# Refining a minibinder against a bacterial addiction module toxin

The starting design was a 64-residue, four-helix minibinder, and its target was a bacterial addiction module toxin.

Target sequence: MYQVILEEPVQRQIRKLDPFVQKRLFRALVKLEKNPRAAGTKKLRGINDLYRLRVGDFRVLYQIEDDKLFVLVVALGHRRDIYRF

Starting binder: MKIRKLLKSPKFRKAFHYVFGALQERLEKHGEKEVKKYFEKIASETSSRDLKLAVVIAIALLID

The predicted pose of the binder on its target:
Amino acid sequence: MYQVILEEPVQRQIRKLDPFVQKRLFRALVKLEKNPRAAGTKKLRGINDLYRLRVGDFRVLYQIEDDKLFVLVVALGHRRDIYRF
Amino acid sequence: MKIRKLLKSPKFRKAFHYVFGALQERLEKHGEKEVKKYFEKIASETSSRDLKLAVVIAIALLID
Repeated sequence: MYQVILEEPVQRQIRKLDPFVQKRLFRALVKLEKNPRAAGTKKLRGINDLYRLRVGDFRVLYQIEDDKLFVLVVALGHRRDIYRF
Repeated sequence: MKIRKLLKSPKFRKAFHYVFGALQERLEKHGEKEVKKYFEKIASETSSRDLKLAVVIAIALLID
């Protein structure tokens, strides 16, 4: 099983979200522990091991490190919002 | 190279903000398939790594 690690900016973003959205996001992230390449994920071209997970109108960007069994969540965004890095 | 270092790069940030805004604007007037195709062509024709990556990431966030 993979360990899902959230970068601190992502953790801060999630804490500001509505509790219903938080719960939905965490359920989706838990699924990545068993299979980070399952349905609803997409590998991005041109960026080594970078993936996107859909959760409603949110998108979760993450990298997979198979050697260490890590899923590193590097960004969270809303589909129609200005992304802040 | 970690993606987080890329996301903090001034060159990438500039390219990304431009692409993200342009993509959002076109989505107001055009369908997702048409807009995706338009920006994918721009990415294929540029020699700029930052612009290529900005397009890939912006499409993933707004369309895919």

All structures and effects on binding described here were computed by a model, and none was measured.

The binder's fourth helix laid Leu53, Val56, Ile57 and Ala60 against the target's Leu44–Ile47 loop, while its Leu61 reached the neighbouring strands. Phe12, Phe16 and Phe20 of the second helix lined the target's C-terminal tail, Asp81 to Phe85. In the first helix, Ile3 touched the target's Leu50 and Gln63, and Arg4 formed a salt bridge with the target's Glu7. Each step below began from the running best and was compared with it.

## Step 1: I3V

Once I3V was introduced, the predicted interaction with the target stayed about the same. Valine, one carbon smaller than isoleucine, still met the target's Leu50 and Gln63, so the extra carbon seemed dispensable. The starting design remained the running best.

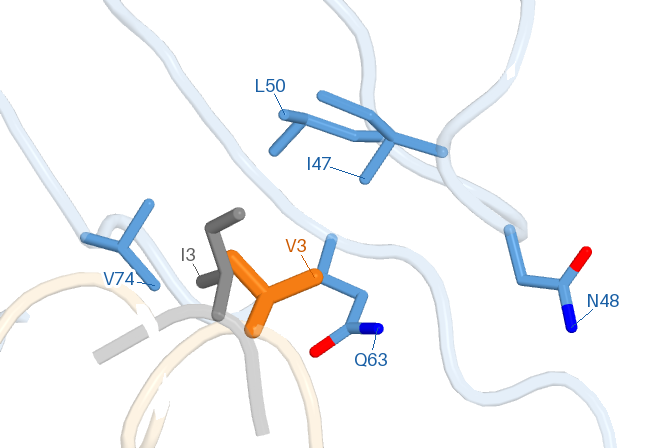
I3V near the target's Leu50 and Gln63, with the old side chain gray, the new one orange and target residues blue. In every panel, a dashed line is a polar contact in that particular model; the text follows the consensus of the predictions, so the two can differ.

## Step 2: S9T

The change to S9T left the binder's modelled hold neither tighter nor looser. Neither serine nor threonine made a lasting target contact from this loop position, and the substitution was not kept.

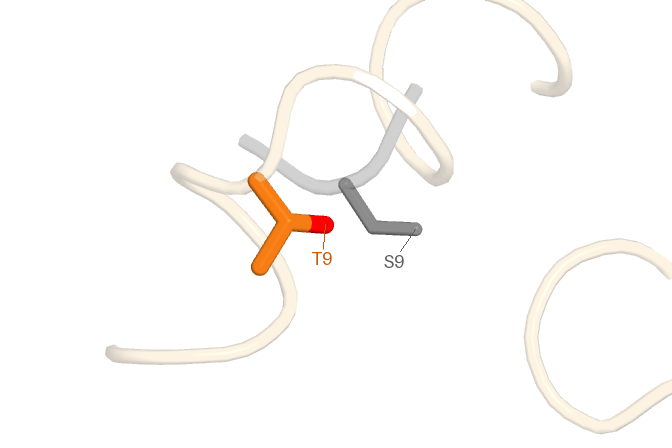
S9T, with no target residue close enough to be drawn.

## Step 3: I3T + F20Y + E32W + D64W

For I3T + F20Y + E32W + D64W, the model expected binding to fall. It could not place the binder reliably, so the new contacts were unknown. The tryptophans removed the charges that had paired binder Glu32 with target Arg79 and binder Asp64 with target Lys42, but no single cause could be identified. The set was discarded.

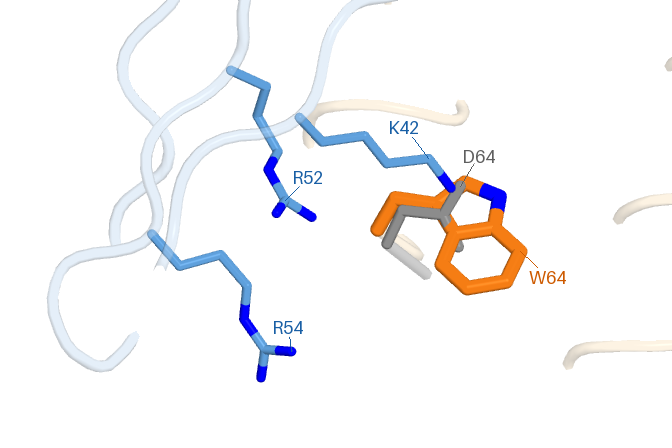
D64W beside the target's Lys42, Arg52 and Arg54.

## Step 4: A60G

For the A60G variant, the predicted strength of binding was little changed. Alanine in the fourth helix had rested against the target's Leu44, whereas glycine only grazed Leu44 and Arg52. Binder Ile57 picked up target Leu50, and binder Leu61 lost target Leu61, perhaps an even trade. The running best stood.

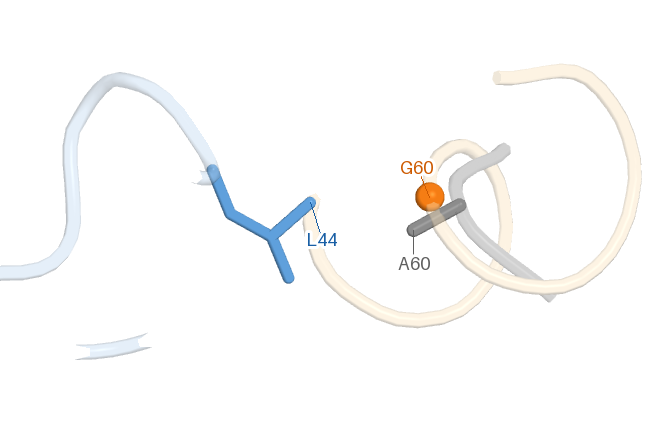
A60G next to the target's Leu44.

## Step 5: A15Y + I57M + D64L

With A15Y + I57M + D64L in place, the predicted interaction strengthened. Position 15 stayed off the interface. In the fourth helix, Ile57 had touched the target's Ile47, but the longer, flexible methionine reached the target's Leu61, and binder Val56 took up contact with Ile47. Terminal Leu64 gave up the salt bridge to the target's Lys42 while still lying against it and keeping a backbone hydrogen bond to Arg54.

Better nonpolar packing may have outweighed the lost charge pair, though credit could not be divided. All three were carried forward.

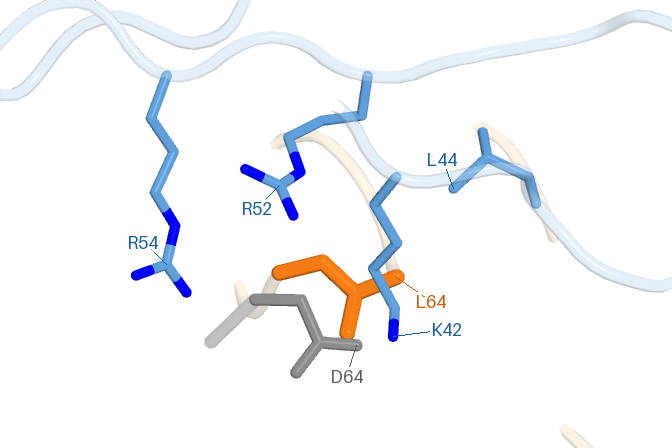
D64L among the target's Lys42, Leu44, Arg52 and Arg54.

## Step 6: I3S + K52Y + L53I

Changing to I3S + K52Y + L53I loosened the modelled hold. All three original residues had touched the target's Ile47, and none of their replacements did. The binder shifted: Ser3 hydrogen-bonded to target Gln11, Tyr52 met Gly46, Asn48 and Leu50, and Ile53 moved to Val74. The salt bridges from binder Arg4 and Glu32 also broke. The new contacts apparently did not repay these losses, and the variant was dropped.

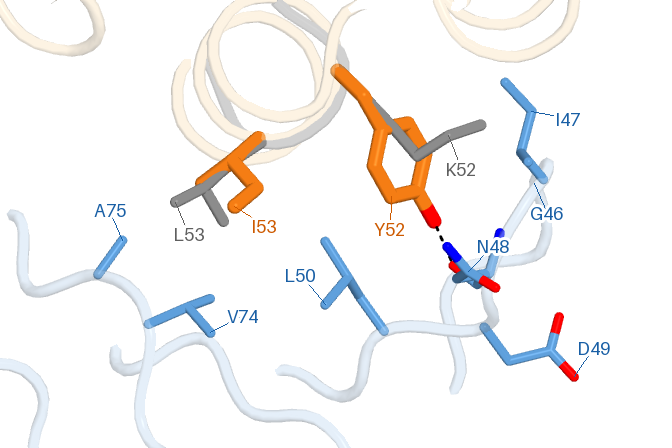
K52Y and L53I near the target's Gly46–Leu50 segment and Val74, with the old binder laid onto the new pose.

## Step 7: I3V + E40Y

For I3V + E40Y, binding was expected to rise. Val3 touched the target's Gln63 and Val74, where isoleucine had touched Ile47, Leu50 and Gln63. In the third helix, Glu40 had lacked a stable partner, but tyrosine lay against the target's Arg45. Aromatic rings suit arginine's flat, charged end, making this a plausible contribution, although E40Y was never tested alone. Both joined the running best.

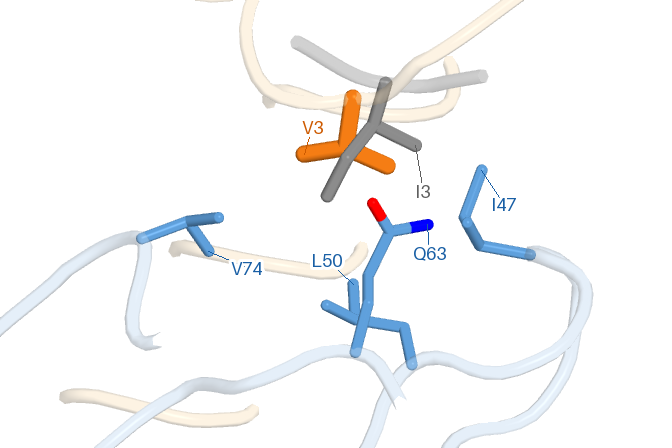
I3V among the target's Ile47, Leu50, Gln63 and Val74.

## Step 8: F20N + L61Y + L64Y

The F20N + L61Y + L64Y variant was predicted to bind less strongly. Phe20 had leaned on the target's Tyr83, and the small, polar asparagine found no partner. Binder Tyr61 gained target Arg59 and Gly77 but left Tyr83, as did binder Phe16. Tyr64 added a contact with target Leu44. With three binder residues releasing Tyr83, a poorer grip on the tail was a likely explanation. None was kept.

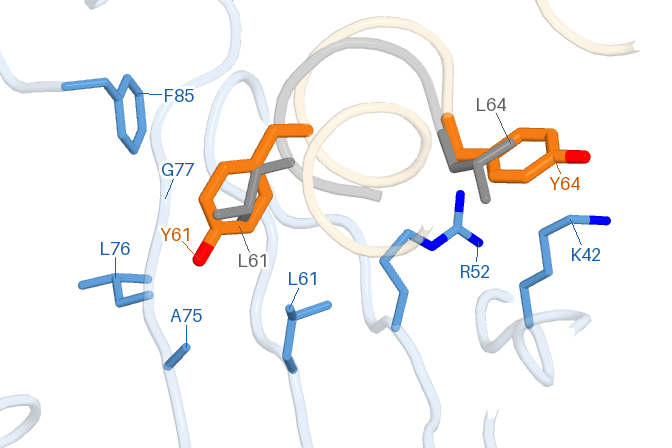
L61Y and L64Y near the target's Lys42, Arg52, Leu61 and Gly77.

## Step 9: R13K + H17N + F20Y + A60G

Once R13K + H17N + F20Y + A60G were introduced, the predicted interaction grew stronger. Three of them faced the target's tail from the second helix. Lys13 touched Phe85, where arginine had by then lost regular contact. Asn17 replaced histidine's hydrogen bond to Arg84 with packing against it and a hydrogen bond to the Phe85 backbone. Tyr20 kept the contact with Tyr83, added Ile82 and hydrogen-bonded to the Asp81 backbone, which phenylalanine's side chain cannot do.

Gly60 only brushed the target, and A60G alone had been neutral earlier, so the tail contacts jointly offered the likelier explanation. All four were retained.

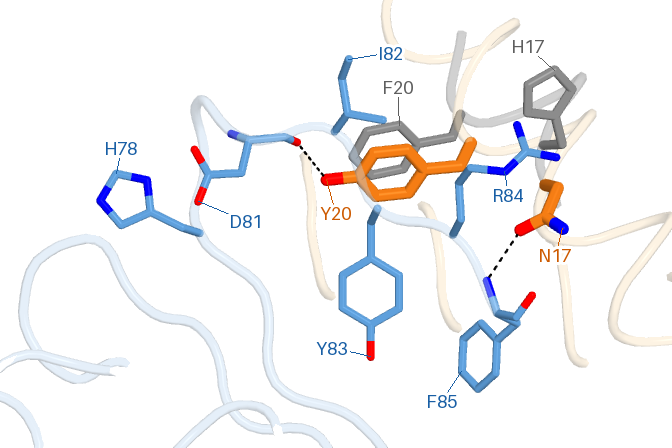
F20Y and H17N along the target's tail, Asp81 to Phe85.

## Step 10: L7V + F12V + F16L + V56L

The change to L7V + F12V + F16L + V56L made the modelled hold looser. The first three shrank side chains around the target's aromatic tail: Val7 and Val12 no longer reached Phe85, and Leu16 lost Tyr83. The larger Leu56 traded target Leu44 for Gly46. Thinner packing at either site could have contributed, and the set was rejected.

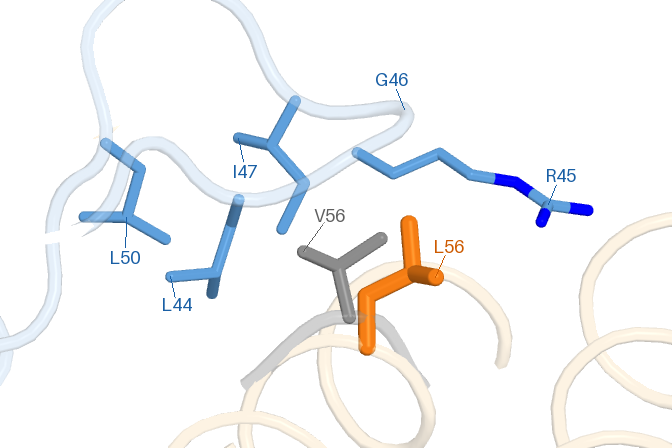
V56L against the target's Leu44–Ile47 loop and Leu50.

## Step 11: V55A

For V55A, the model expected binding to hold roughly level. Although it belonged to the fourth helix, position 55 did not engage the target as either valine or alanine. The running best was unchanged.

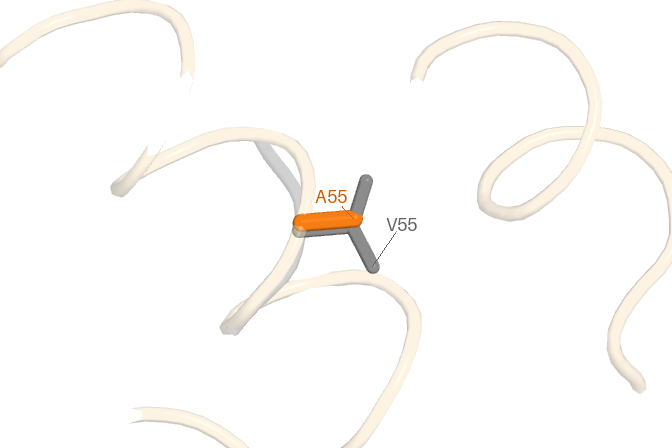
V55A, with no target residue near enough to be shown.

## Step 12: R4Q + E32P + Y40N + M57L

For the R4Q + E32P + Y40N + M57L variant, the predicted strength of binding shrank sharply. Gln4 reduced the salt bridge with target Glu7 to a hydrogen bond, and Asn40 scarcely reached target Arg45. Leu57 kept methionine's partners, target Leu61 and Phe85. Glu32 had only skimmed target Arg79, but proline lacks a backbone NH and may have strained the third helix. These possible causes could not be separated, and all four were discarded.

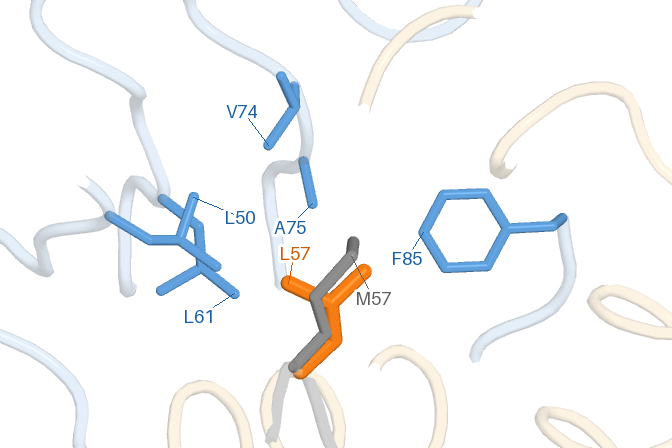
M57L near the target's Leu61, Val74 and Phe85.

## Step 13: K52G

With K52G introduced, the predicted interaction weakened. Lysine had rested against the target's Ile47, presumably through its hydrocarbon stem, and glycine left nothing to do so. Binder Tyr20 also lost target Ile82. Glycine's flexibility may additionally have unsettled the fourth helix. Lys52 stayed.

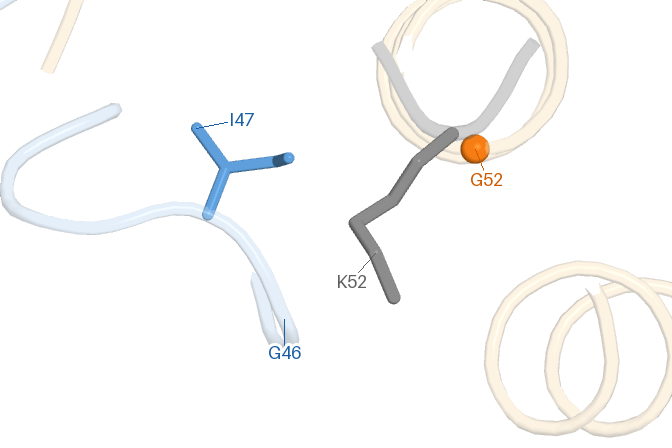
K52G beside the target's Gly46 and Ile47.

## Step 14: V3K + F12Y + N17D + Y20M

Changing to V3K + F12Y + N17D + Y20M left the modelled hold far looser. Lys3 kept target Gln63 and gained Ile47 and a hydrogen bond to the Asn48 backbone. However, Tyr12, Asp17 and Met20 all lost touch with the target's tail, and binder Leu7 and Lys13 let go of Phe85. Aspartate and methionine lack the hydrogen-bond donors of asparagine and tyrosine, which may partly explain the release. The variant was dropped.

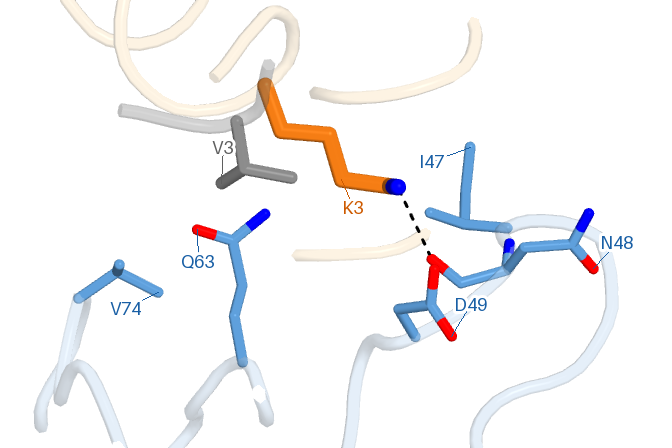
V3K near the target's Ile47, Asn48 and Gln63.

## Step 15: V3K + F16L + N17D + Y20W

For V3K + F16L + N17D + Y20W, binding was expected to fall steeply. No dependable arrangement of the complex emerged, so contacts could not explain the result. Three substitutions replaced residues that had held the target's tail, and V3K and N17D were shared with step 14, but none was isolated. The running best stood.

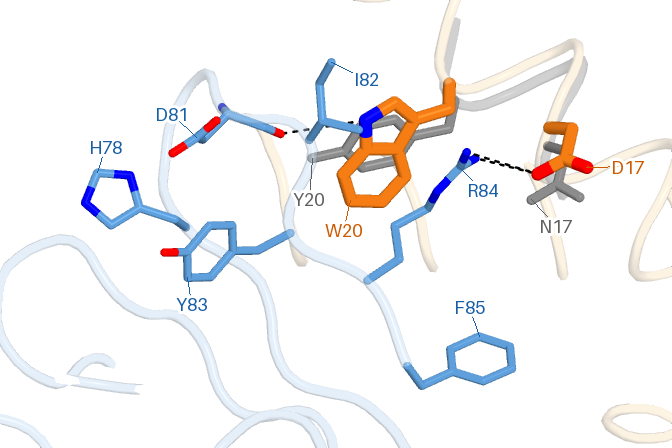
Y20W and N17D beside the target's Asp81 to Phe85.

## Step 16: V56L

The V56L variant was predicted to bind much less strongly. Valine had fitted against the target's Leu44 and Ile47, while leucine lost Leu44 and lay along Arg45, Gly46 and Ile47. Farther away, binder Arg4 lost its packing against target Glu7, and Tyr20 lost target Ile82. The longer side chain probably fitted this loop poorly and disturbed the binder's seating. It may also have contributed in step 10, although that combination lost less. Val56 was kept.

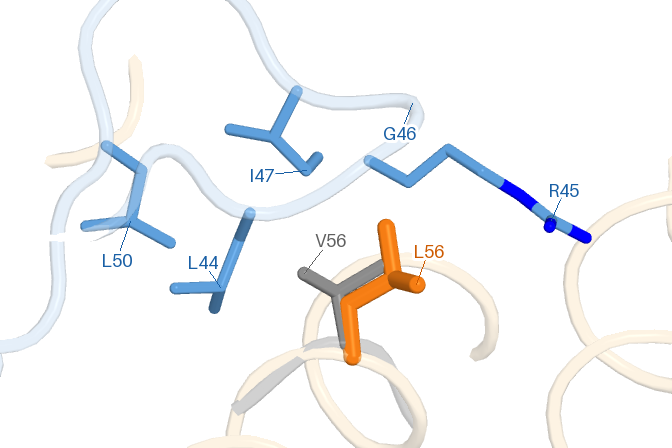
V56L alongside the target's Leu44, Arg45, Gly46 and Ile47.

## Step 17: L7I

Once L7I was introduced, the predicted interaction strengthened. Isoleucine in the first helix kept leucine's partners, target Val74 and Phe85, while the backbones of binder Met1 and Val3 gained hydrogen bonds to target Gln63. Moving the side chain's branch point apparently settled the binder's N-terminus more favorably. This became the running best.

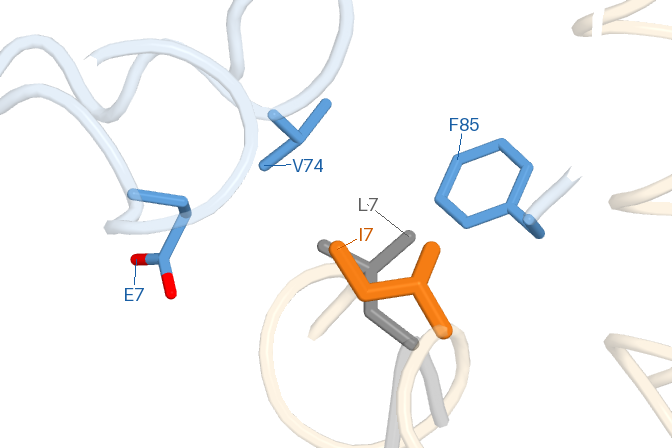
L7I near the target's Glu7, Val74 and Phe85.

## Step 18: V3L + I7V

The change to V3L + I7V loosened the modelled hold greatly. Leu3 touched the target's Leu50 and Gln63 but lost Val74 and the backbone hydrogen bond to Gln63. The shorter Val7 also lost target Val74 and only just reached Phe85. Together they seemed to undo the first helix's fit, and neither was kept.

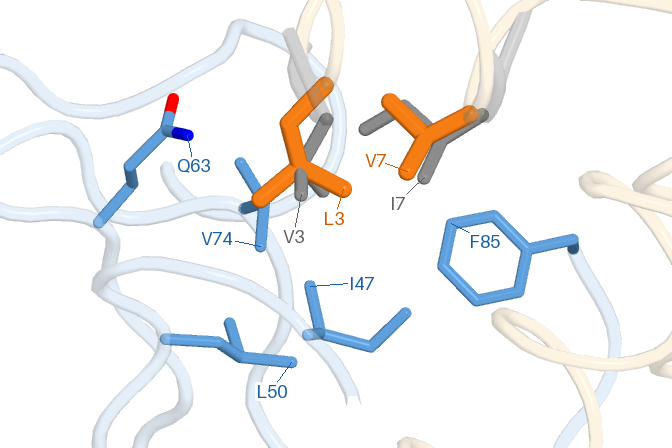
V3L and I7V near the target's Leu50, Gln63, Val74 and Phe85.

## The final design

The best design overall came from step 17. It carried I3V + L7I + R13K + A15Y + H17N + F20Y + E40Y + I57M + A60G + D64L, had a confidently modelled interface, and was predicted to bind far better than the start.

Final binder: MKVRKLIKSPKFKKYFNYVYGALQERLEKHGEKEVKKYFYKIASETSSRDLKLAVVMAIGLLIL

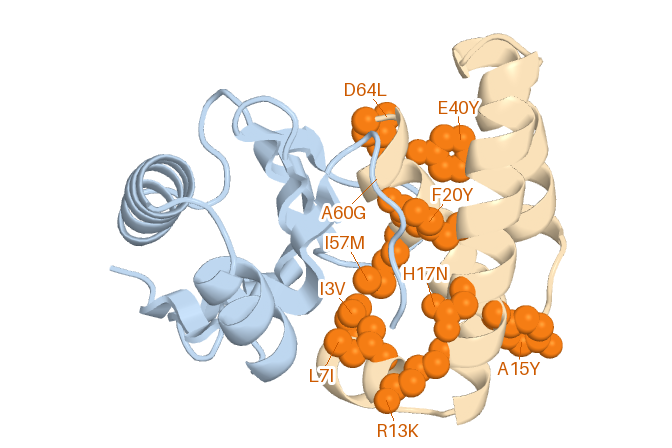
The whole final complex, with the target pale blue, the binder pale orange and side chains that differ from the start as orange spheres.

## What this target wants from a binder

The predictions favored a well-covered target tail. Binder Phe12 and Phe16, with Ile7, Lys13, Met57 and Leu61, supplied nonpolar surface around the target's Tyr83 and Phe85, while Asn17 and Tyr20 added hydrogen bonds to the tail's backbone. Most of this evidence came from combined substitutions.

At the target's Leu44–Ile47 loop, they favored compact valine at binder position 56 and a side chain long enough to reach Ile47 at 52, both supported by single substitutions. Binder Leu53 also covered Ile47, and aromatic Tyr40 met Arg45. On the target's strands, the preference was for isoleucine at binder position 7 and a small, branched residue such as valine at 3. Positively charged binder Arg4 paired with target Glu7, and binder Leu64 offered its backbone to target Arg52 and Arg54.

The predictions argued against leucine at binder position 56, glycine at 52, and combinations that stripped packing or hydrogen bonds from the target's tail. Small changes at binder positions 9, 55 and 60 made little computed difference.